The target was a SLAP domain-containing protein from Oceanobacillus, possibly just one domain of it.

Target sequence: MPQTLTFEPSWDKALPEQDRLKIKQTFAQIDHDTSEPSITFTPLWQAKNYKGELLVTVIINNYSEKELTFDQTSIHYIERGQILATHFFTLKTVIIPPKTSMPWAFIFPVKNISQQATFDNGFLRLV

Starting minibinder: MEEKFEELIKELLELAEKNGFKSFYIDVIGFYQEFRESDEEGREEIYYELKDFLDEIREFLEQ

Predicted complex (target, then binder):
């Protein structure tokens, strides 16, 4: 079955049209080979918010036959092979259907971020 | 509290568009995501965080 791109309602309200198009183009360029791993994160960008927290924006790709949820789920933020932040995520509103991709911003608290982070070319991995 | 939060988000988006602040939508998405993930007490805290953020932007623009 083909992979579907969806936007969570809060994203639909806030996302400028040009960035919506960029996300759609990125999704279209992903090789959605579904063999392994069944869950991936496609990097879009990284930014610090006004409080200094790290927002890592990705497309979450659920290639599995099951709903994807996040309940005390450990995620690493990695730059150049180095783990620079780790956080446990419980996301009550995020339920990603089978064969569905959805953009999301994972927010890492300031205390969890290594001072070595440059916020360039980073990506996420499930622990 | 949801109505008040939505009003502040609308104001932030309008200020960002009027002044060309393209990066503010990422902060808006962060506020929305956390507000929706929070209980009522947490939502009140996020509301005042957003209000303070808006006040800082308005002060910056008045310089």
């Amino acid at each position: 079955m083909p992979q579907t791109l969806t936007f969570e309602p809060s994203w639909d309200k806030a996302l400028p049209e040009q960035d919506r198009l960029k996300i759609k183009q990125t999704f279209a360029q992903i090789d959605h080979d579904t063999s392994e791993p069944s869950i991936t994160f496609t990097p879009l960008w990284q930014a610090k918010n006004y409080k200094g927290e790290l927002l890592v924006t990705v497309i979450i790709n659920n290639y599995s036959e099951k709903e994807l949820t996040f309940d005390q789920t450990s995620i690493h933020y990695i730059e150049r092979g180095q783990i620079l932040a780790t956080h446990f995520f419980t996301l009550k509103t995020v339920i990603i259907p089978p064969k569905t991709s959805m953009p999301w911003a994972f927010i890492f608290p300031v205390k969890n971020i290594s001072q070595q982070a440059t916020f360039d070319n980073g990506f996420l991995r499930l622990v | 509290m949801e109505e008040k939060f939505e009003e502040l988000i609308k104001e932030l988006l309008e200020l960002a568009e009027k002044n060309g602040f393209k990066s503010f939508y990422i902060d808006v998405i962060g506020f929305y995501q956390e507000f929706r993930e929070s209980d009522e007490e947490g939502r009140e805290e996020i509301y005042y965080e957003l209000k303070d953020f808006l006040d800082e932007i308005r002060e910056f623009l008045e310089q």

All structures and binding changes here came from a computational model assessing predicted interfaces, and none was measured.

The first mutant combined E6W and E37H. In the binder's first helix, E6 formed a salt bridge with the target's K13, while in the second, E37 hydrogen-bonded to the target's K92 backbone and T93. After these replacements, the binder was predicted to hold on more loosely than the running best, still the starting design. The model could not place it reliably, and either lost interaction could have been responsible.

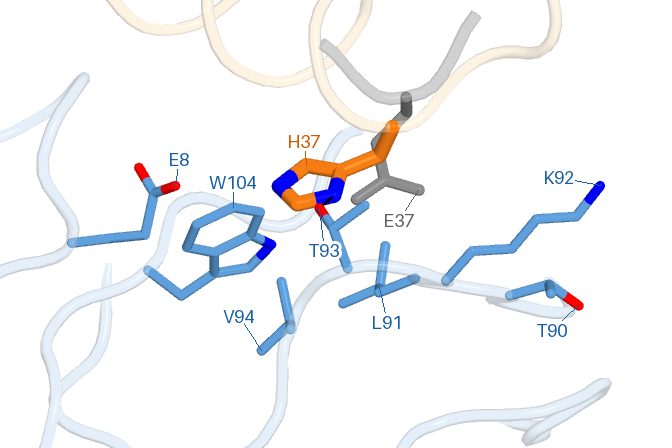
E37H beside the target's L91, K92 and T93, with the old side chain gray, the new one orange and target residues blue. In every panel, a dashed line is a polar contact in that particular model; the description keeps to bonds found in a majority of the models.

Next, E37K alone reversed the charge of that loop-binding glutamate. Against the running best, predicted binding was weaker. No dependable complex emerged, perhaps because lysine cannot accept hydrogen bonds and would bring a positive charge near the target's K92.

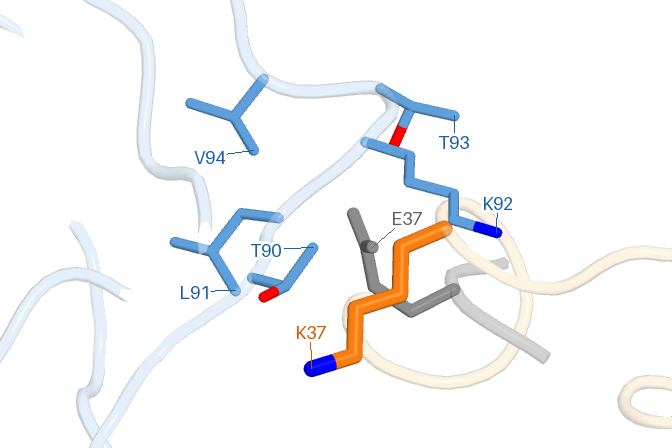
E37K near target residues T90 to V94.

R36E replaced the binder arginine that paired with the target's E8. This mutant was computed to bind about as strongly as the running best and was set aside. Its glutamate sat near the like-charged E8, suggesting that the salt bridge had contributed little.

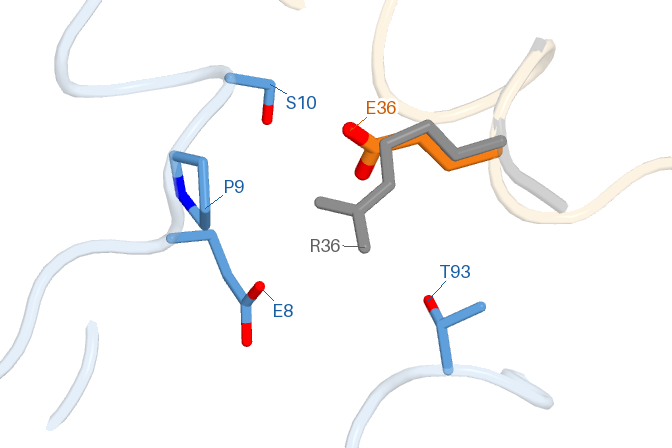
R36E with the target's E8, S10 and T93.

E6Y came with I29D, changing the partner of the target's K13 and an isoleucine resting against the target's W11 and A14. With both made, binding was expected to be poorer. The model found no convincing arrangement. Burying a charge against tryptophan is probably costly, though the missing salt bridge may also have mattered.

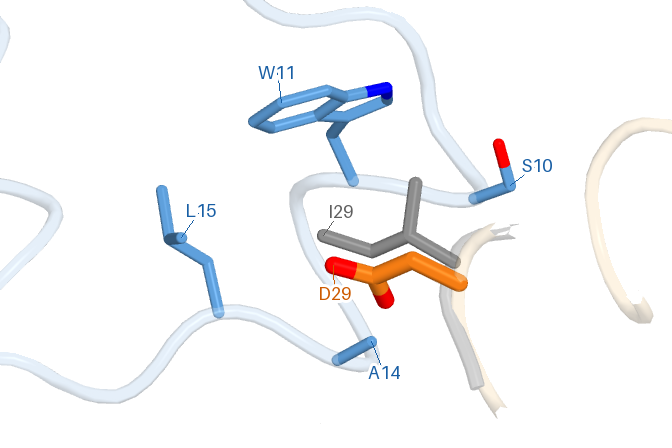
I29D, overlaid on the earlier complex, near the target's W11 and A14.

Q33V replaced a glutamine that lay against the target's W104 and hydrogen-bonded to its W11 and A105 backbone. The prediction classed this mutant as affinity-reducing. Its placement was uncertain, but valine is short and nonpolar and presumably could not stand in for those bonds.

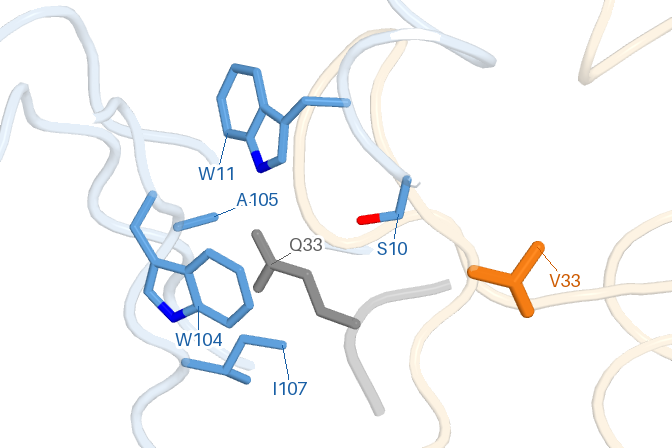
Q33V, overlaid on the earlier complex, with the target's W11, W104 and A105.

Y32F removed the hydroxyl from a ring touching the target's S10 and K13. Carrying it, the binder was predicted to attach about as firmly as before, so Y32 stayed. Phenylalanine kept those contacts and added the target's A14, implying that the hydroxyl was dispensable.

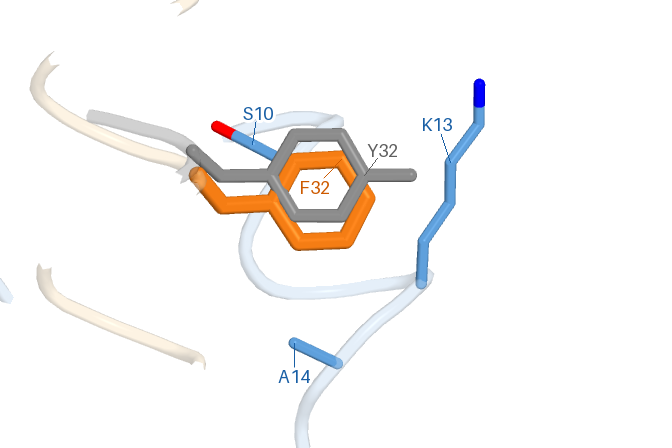
Y32F beside the target's S10, K13 and A14.

Y25F, G30T and E37N arrived together. The binder's Y25 touched the target's L15 and P16 and hydrogen-bonded to D19, G30 only grazed the target's L55 and I107, and E37 held the loop around K92. After these replacements, the modelled binder held on more tightly and became the running best.

F25 gave up the target's D19 but reached W11 and A14, a nonpolar patch suited to a plain ring. T30 hydrogen-bonded to the target's N49, and N37 to the backbone of its T90 and K92. The binder's E34 also gained a salt bridge with the target's K51. Any of these could have helped.

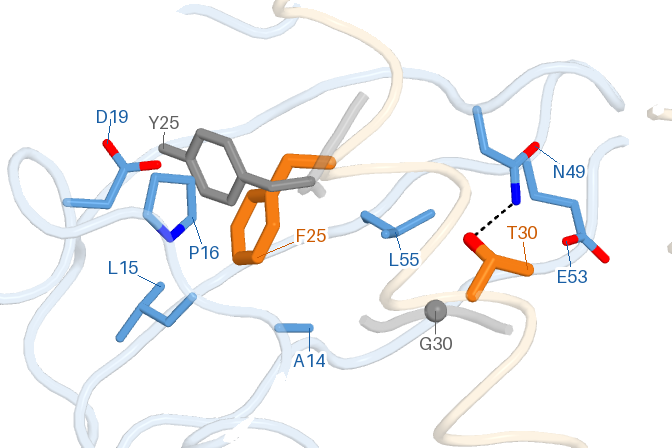
Y25F and G30T among target residues including L15, P16, D19 and N49.

F24L altered a position in the binder's second helix with no lasting target contact. Compared with the running best, predicted binding was stronger, and L24 was kept. Leucine made no lasting contact either, so the interface did not explain the gain.

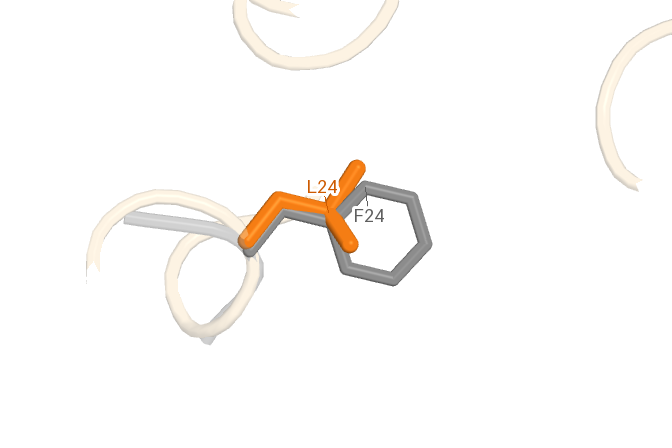
F24L, with no target residue close enough to be drawn.

R36Y replaced an arginine that by now paired with the target's E8, hydrogen-bonded to S10 and touched T93. The mutant was computed to bind more strongly and took over as the running best. Tyrosine only brushed the target's S10 and T93, leaving the reason unclear, although the salt bridge again looked expendable.

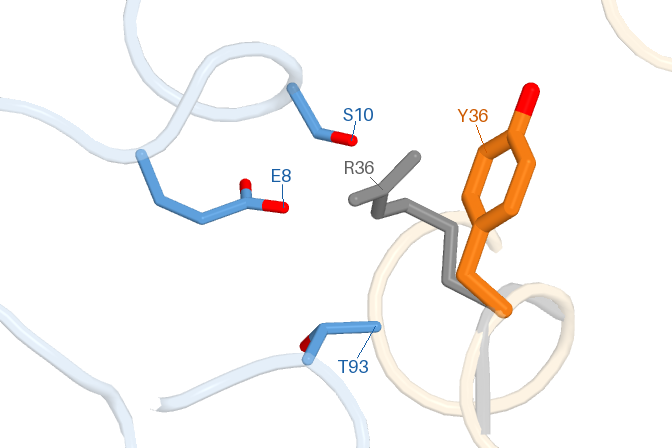
R36Y near the target's E8, S10 and T93.

T30H exchanged the threonine bonded to the target's N49 for histidine. With it, binding was expected to be much poorer. The model could not settle on a complex. Since glycine and threonine had both fitted here, the ring was probably too bulky.

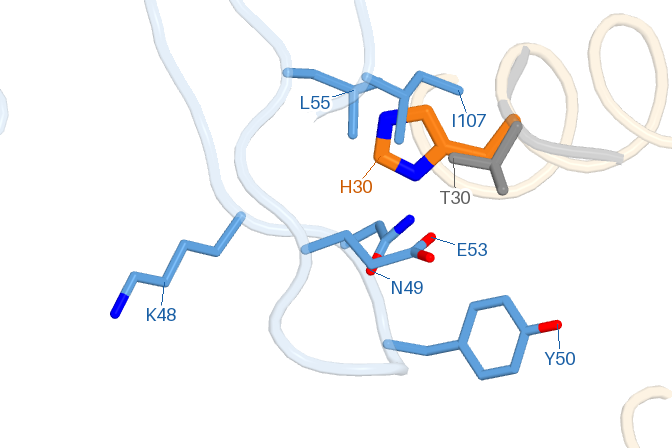
T30H, overlaid on the earlier complex, near the target's N49, L55 and I107.

The next mutant carried F25L, D27E and E34K. The binder's F25 covered the target's W11, A14, L15 and P16, D27 touched Y50 and hydrogen-bonded to its backbone, and E34 paired with the target's K51 close to E53. The prediction classed the combination as strongly affinity-reducing.

L25 retained only the target's P16, while E27 preserved the Y50 contacts. K34 paired with the target's E53 but now faced the like-charged K51. Lost nonpolar coverage was a plausible cause, though no replacement was tested alone.

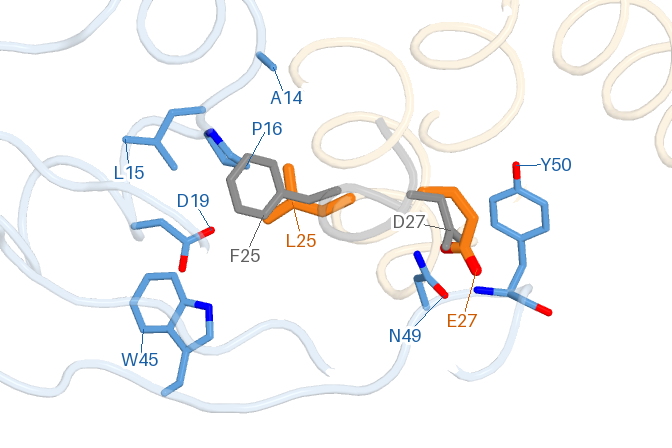
F25L and D27E with target residues including L15, P16 and Y50.

Y36T shrank the tyrosine that skimmed the target's S10 and T93. Carrying it, the binder was predicted to attach far less firmly. Threonine still grazed the target's T93, and so small a contact change hardly explained the drop. Its branched side chain may have suited the helix less well than arginine, glutamate or tyrosine.

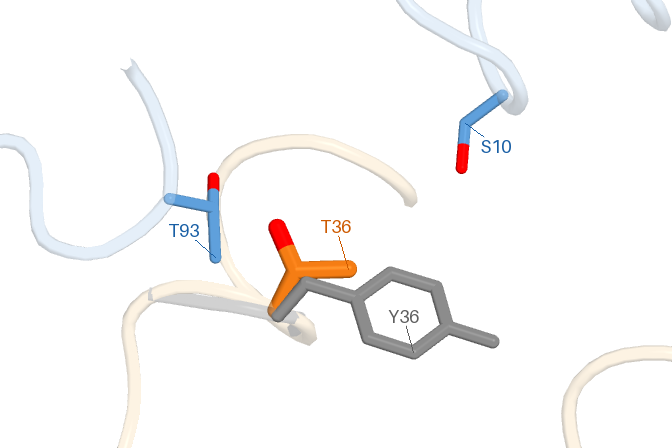
Y36T beside the target's S10 and T93.

S38A changed a binder loop residue that had no consistent target contact. Afterwards, the modelled binder held on about as tightly as the running best, and S38 stayed. Alanine just brushed the target's K92, apparently too lightly to matter.

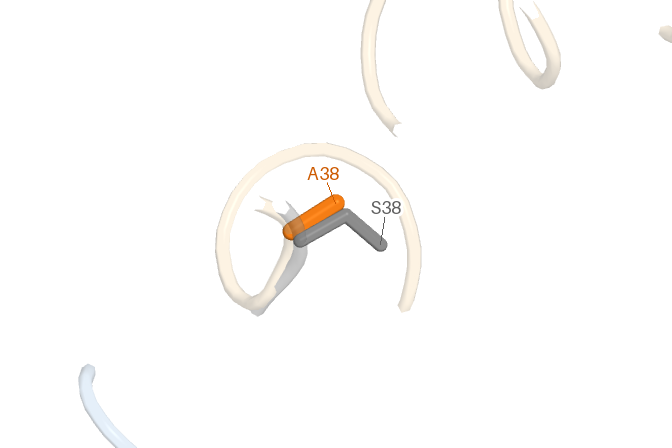
S38A, with no target residue near enough to show.

L13I was paired with I26Q. The binder's L13 touched the target's A14, and I26 lay against the target's A47, N49 and L55. Versus the running best, predicted binding was stronger, and both were carried forward. I13 kept the A14 contact, Q26 kept only A47, and the binder's T30 now touched the target's I107. The helix may have settled more favorably, but neither replacement could be credited alone.

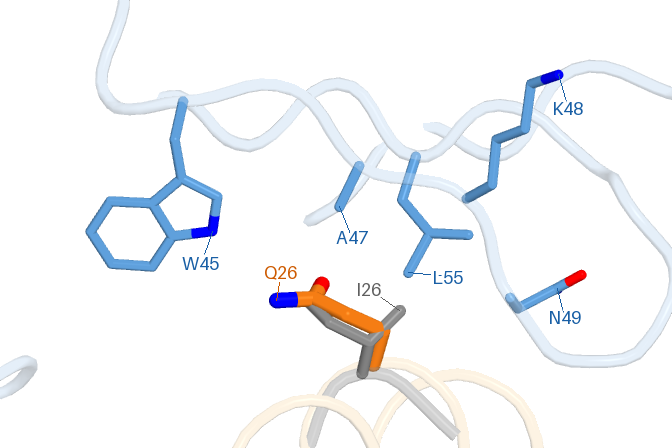
I26Q near the target's A47, N49 and L55.

F25Y, D27E and Y32L followed, changing the ring on the target's W11 patch, the aspartate at its Y50, and the ring across its S10, K13 and A14. This mutant was computed to bind less strongly than the running best. Y25 touched only the target's P16 and L32 only S10, while E27 kept Y50 and added N49. Reduced contact around the target's A14 was a likely contributor.

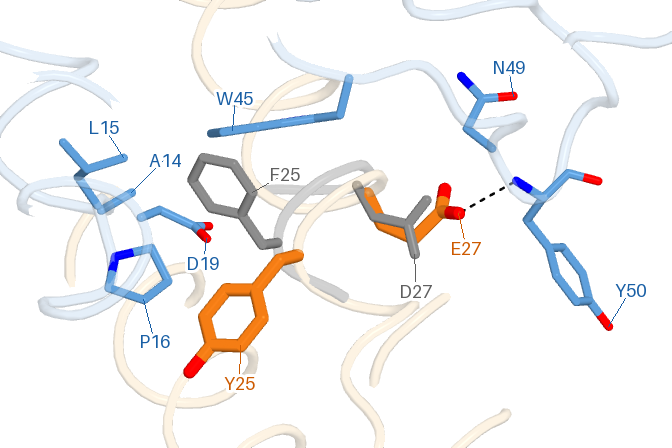
F25Y and D27E with target residues including P16, N49 and Y50.

F31P replaced a binder phenylalanine that leaned on the target's Y50. With this change, binding was expected to be far poorer. The Y50 contact vanished, as did the bond from the binder's N37 to the target's T90. Proline probably both removed useful aromatic surface and distorted the main binding helix.

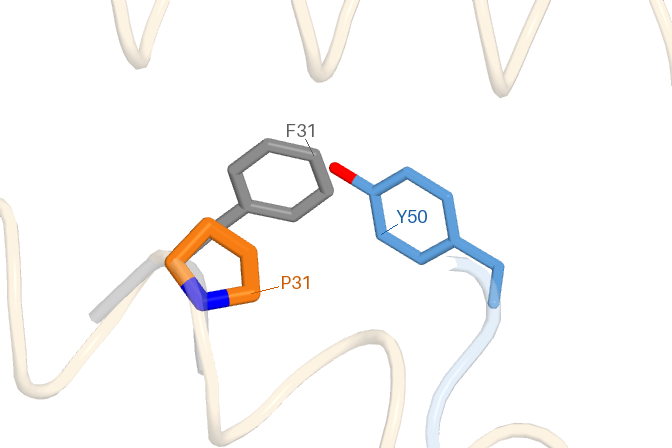
F31P beside the target's Y50.

D27S, F31W and Q33Y changed two binder residues touching the target's Y50, along with the glutamine bonded to its W11 and A105. The prediction classed the mutant as sharply affinity-reducing. No trustworthy complex resulted. Losing Q33 fitted the earlier valine result, but the shorter serine or larger tryptophan could also have hurt.

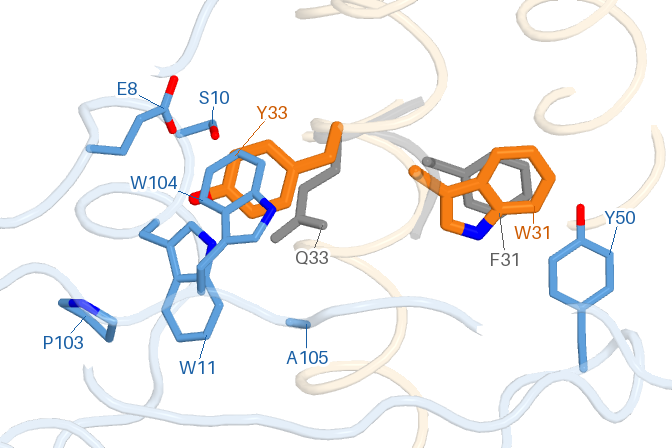
Q33Y and F31W, overlaid on the earlier complex, near the target's W11, Y50 and W104.

E6G removed the side chain paired with the target's K13. Carrying it, the binder was predicted to attach less firmly. The salt bridge disappeared, and the binder's I13 lost touch with the target's A14. Glycine may also have loosened the first helix, but every mutant lacking E6 had fared worse, consistent with a useful charge pair.

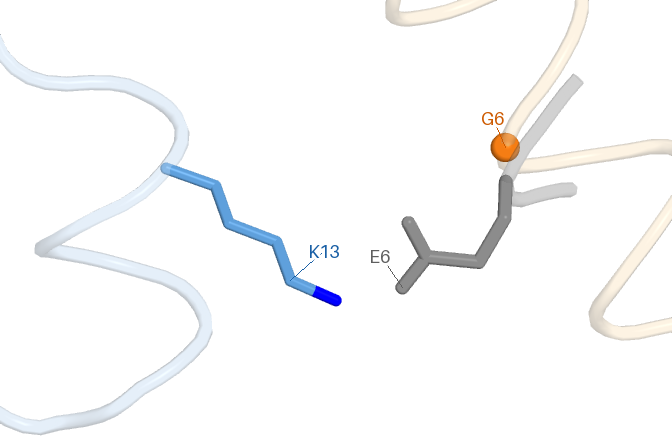
E6G near the target's K13.

The best design overall carried L13I, F24L, Y25F, I26Q, G30T, R36Y and E37N. It had a confidently modelled interface and was predicted to bind far better than the start.

Final minibinder: MEEKFEELIKELIELAEKNGFKSLFQDVITFYQEFYNSDEEGREEIYYELKDFLDEIREFLEQ

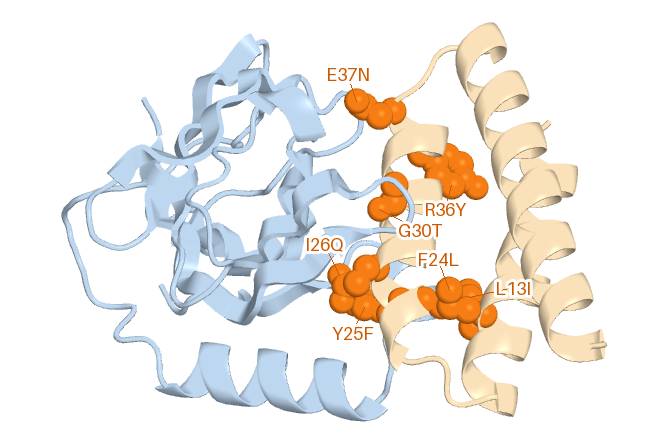
The final complex, with the target pale blue, the binder pale orange and side chains differing from the start as orange spheres.

For this target, the predictions favored an interface carried mainly by the binder's second helix. Nonpolar F25 and I29 covered the patch around the target's W11, with a ring at 32 and I13 alongside A14. The binder's D27, F31 and F53 gathered around the target's Y50. Polar anchors came from Q33 to the target's W11 and A105, a compact T30 to N49, and N37 to the backbone of T90 and K92. Acidic E6 and E34 met the target's K13 and K51. Binder L24 and Y36 were also preferred, for reasons the contacts did not reveal.

The predictions argued against glycine at binder position 6, histidine at 30, proline at 31, valine at 33, threonine at 36 and lysine at 37. Less certainly, since they appeared only in combinations, they also disfavored a charge at 29, lysine at 34, and leucine in place of the rings at 25 and 32.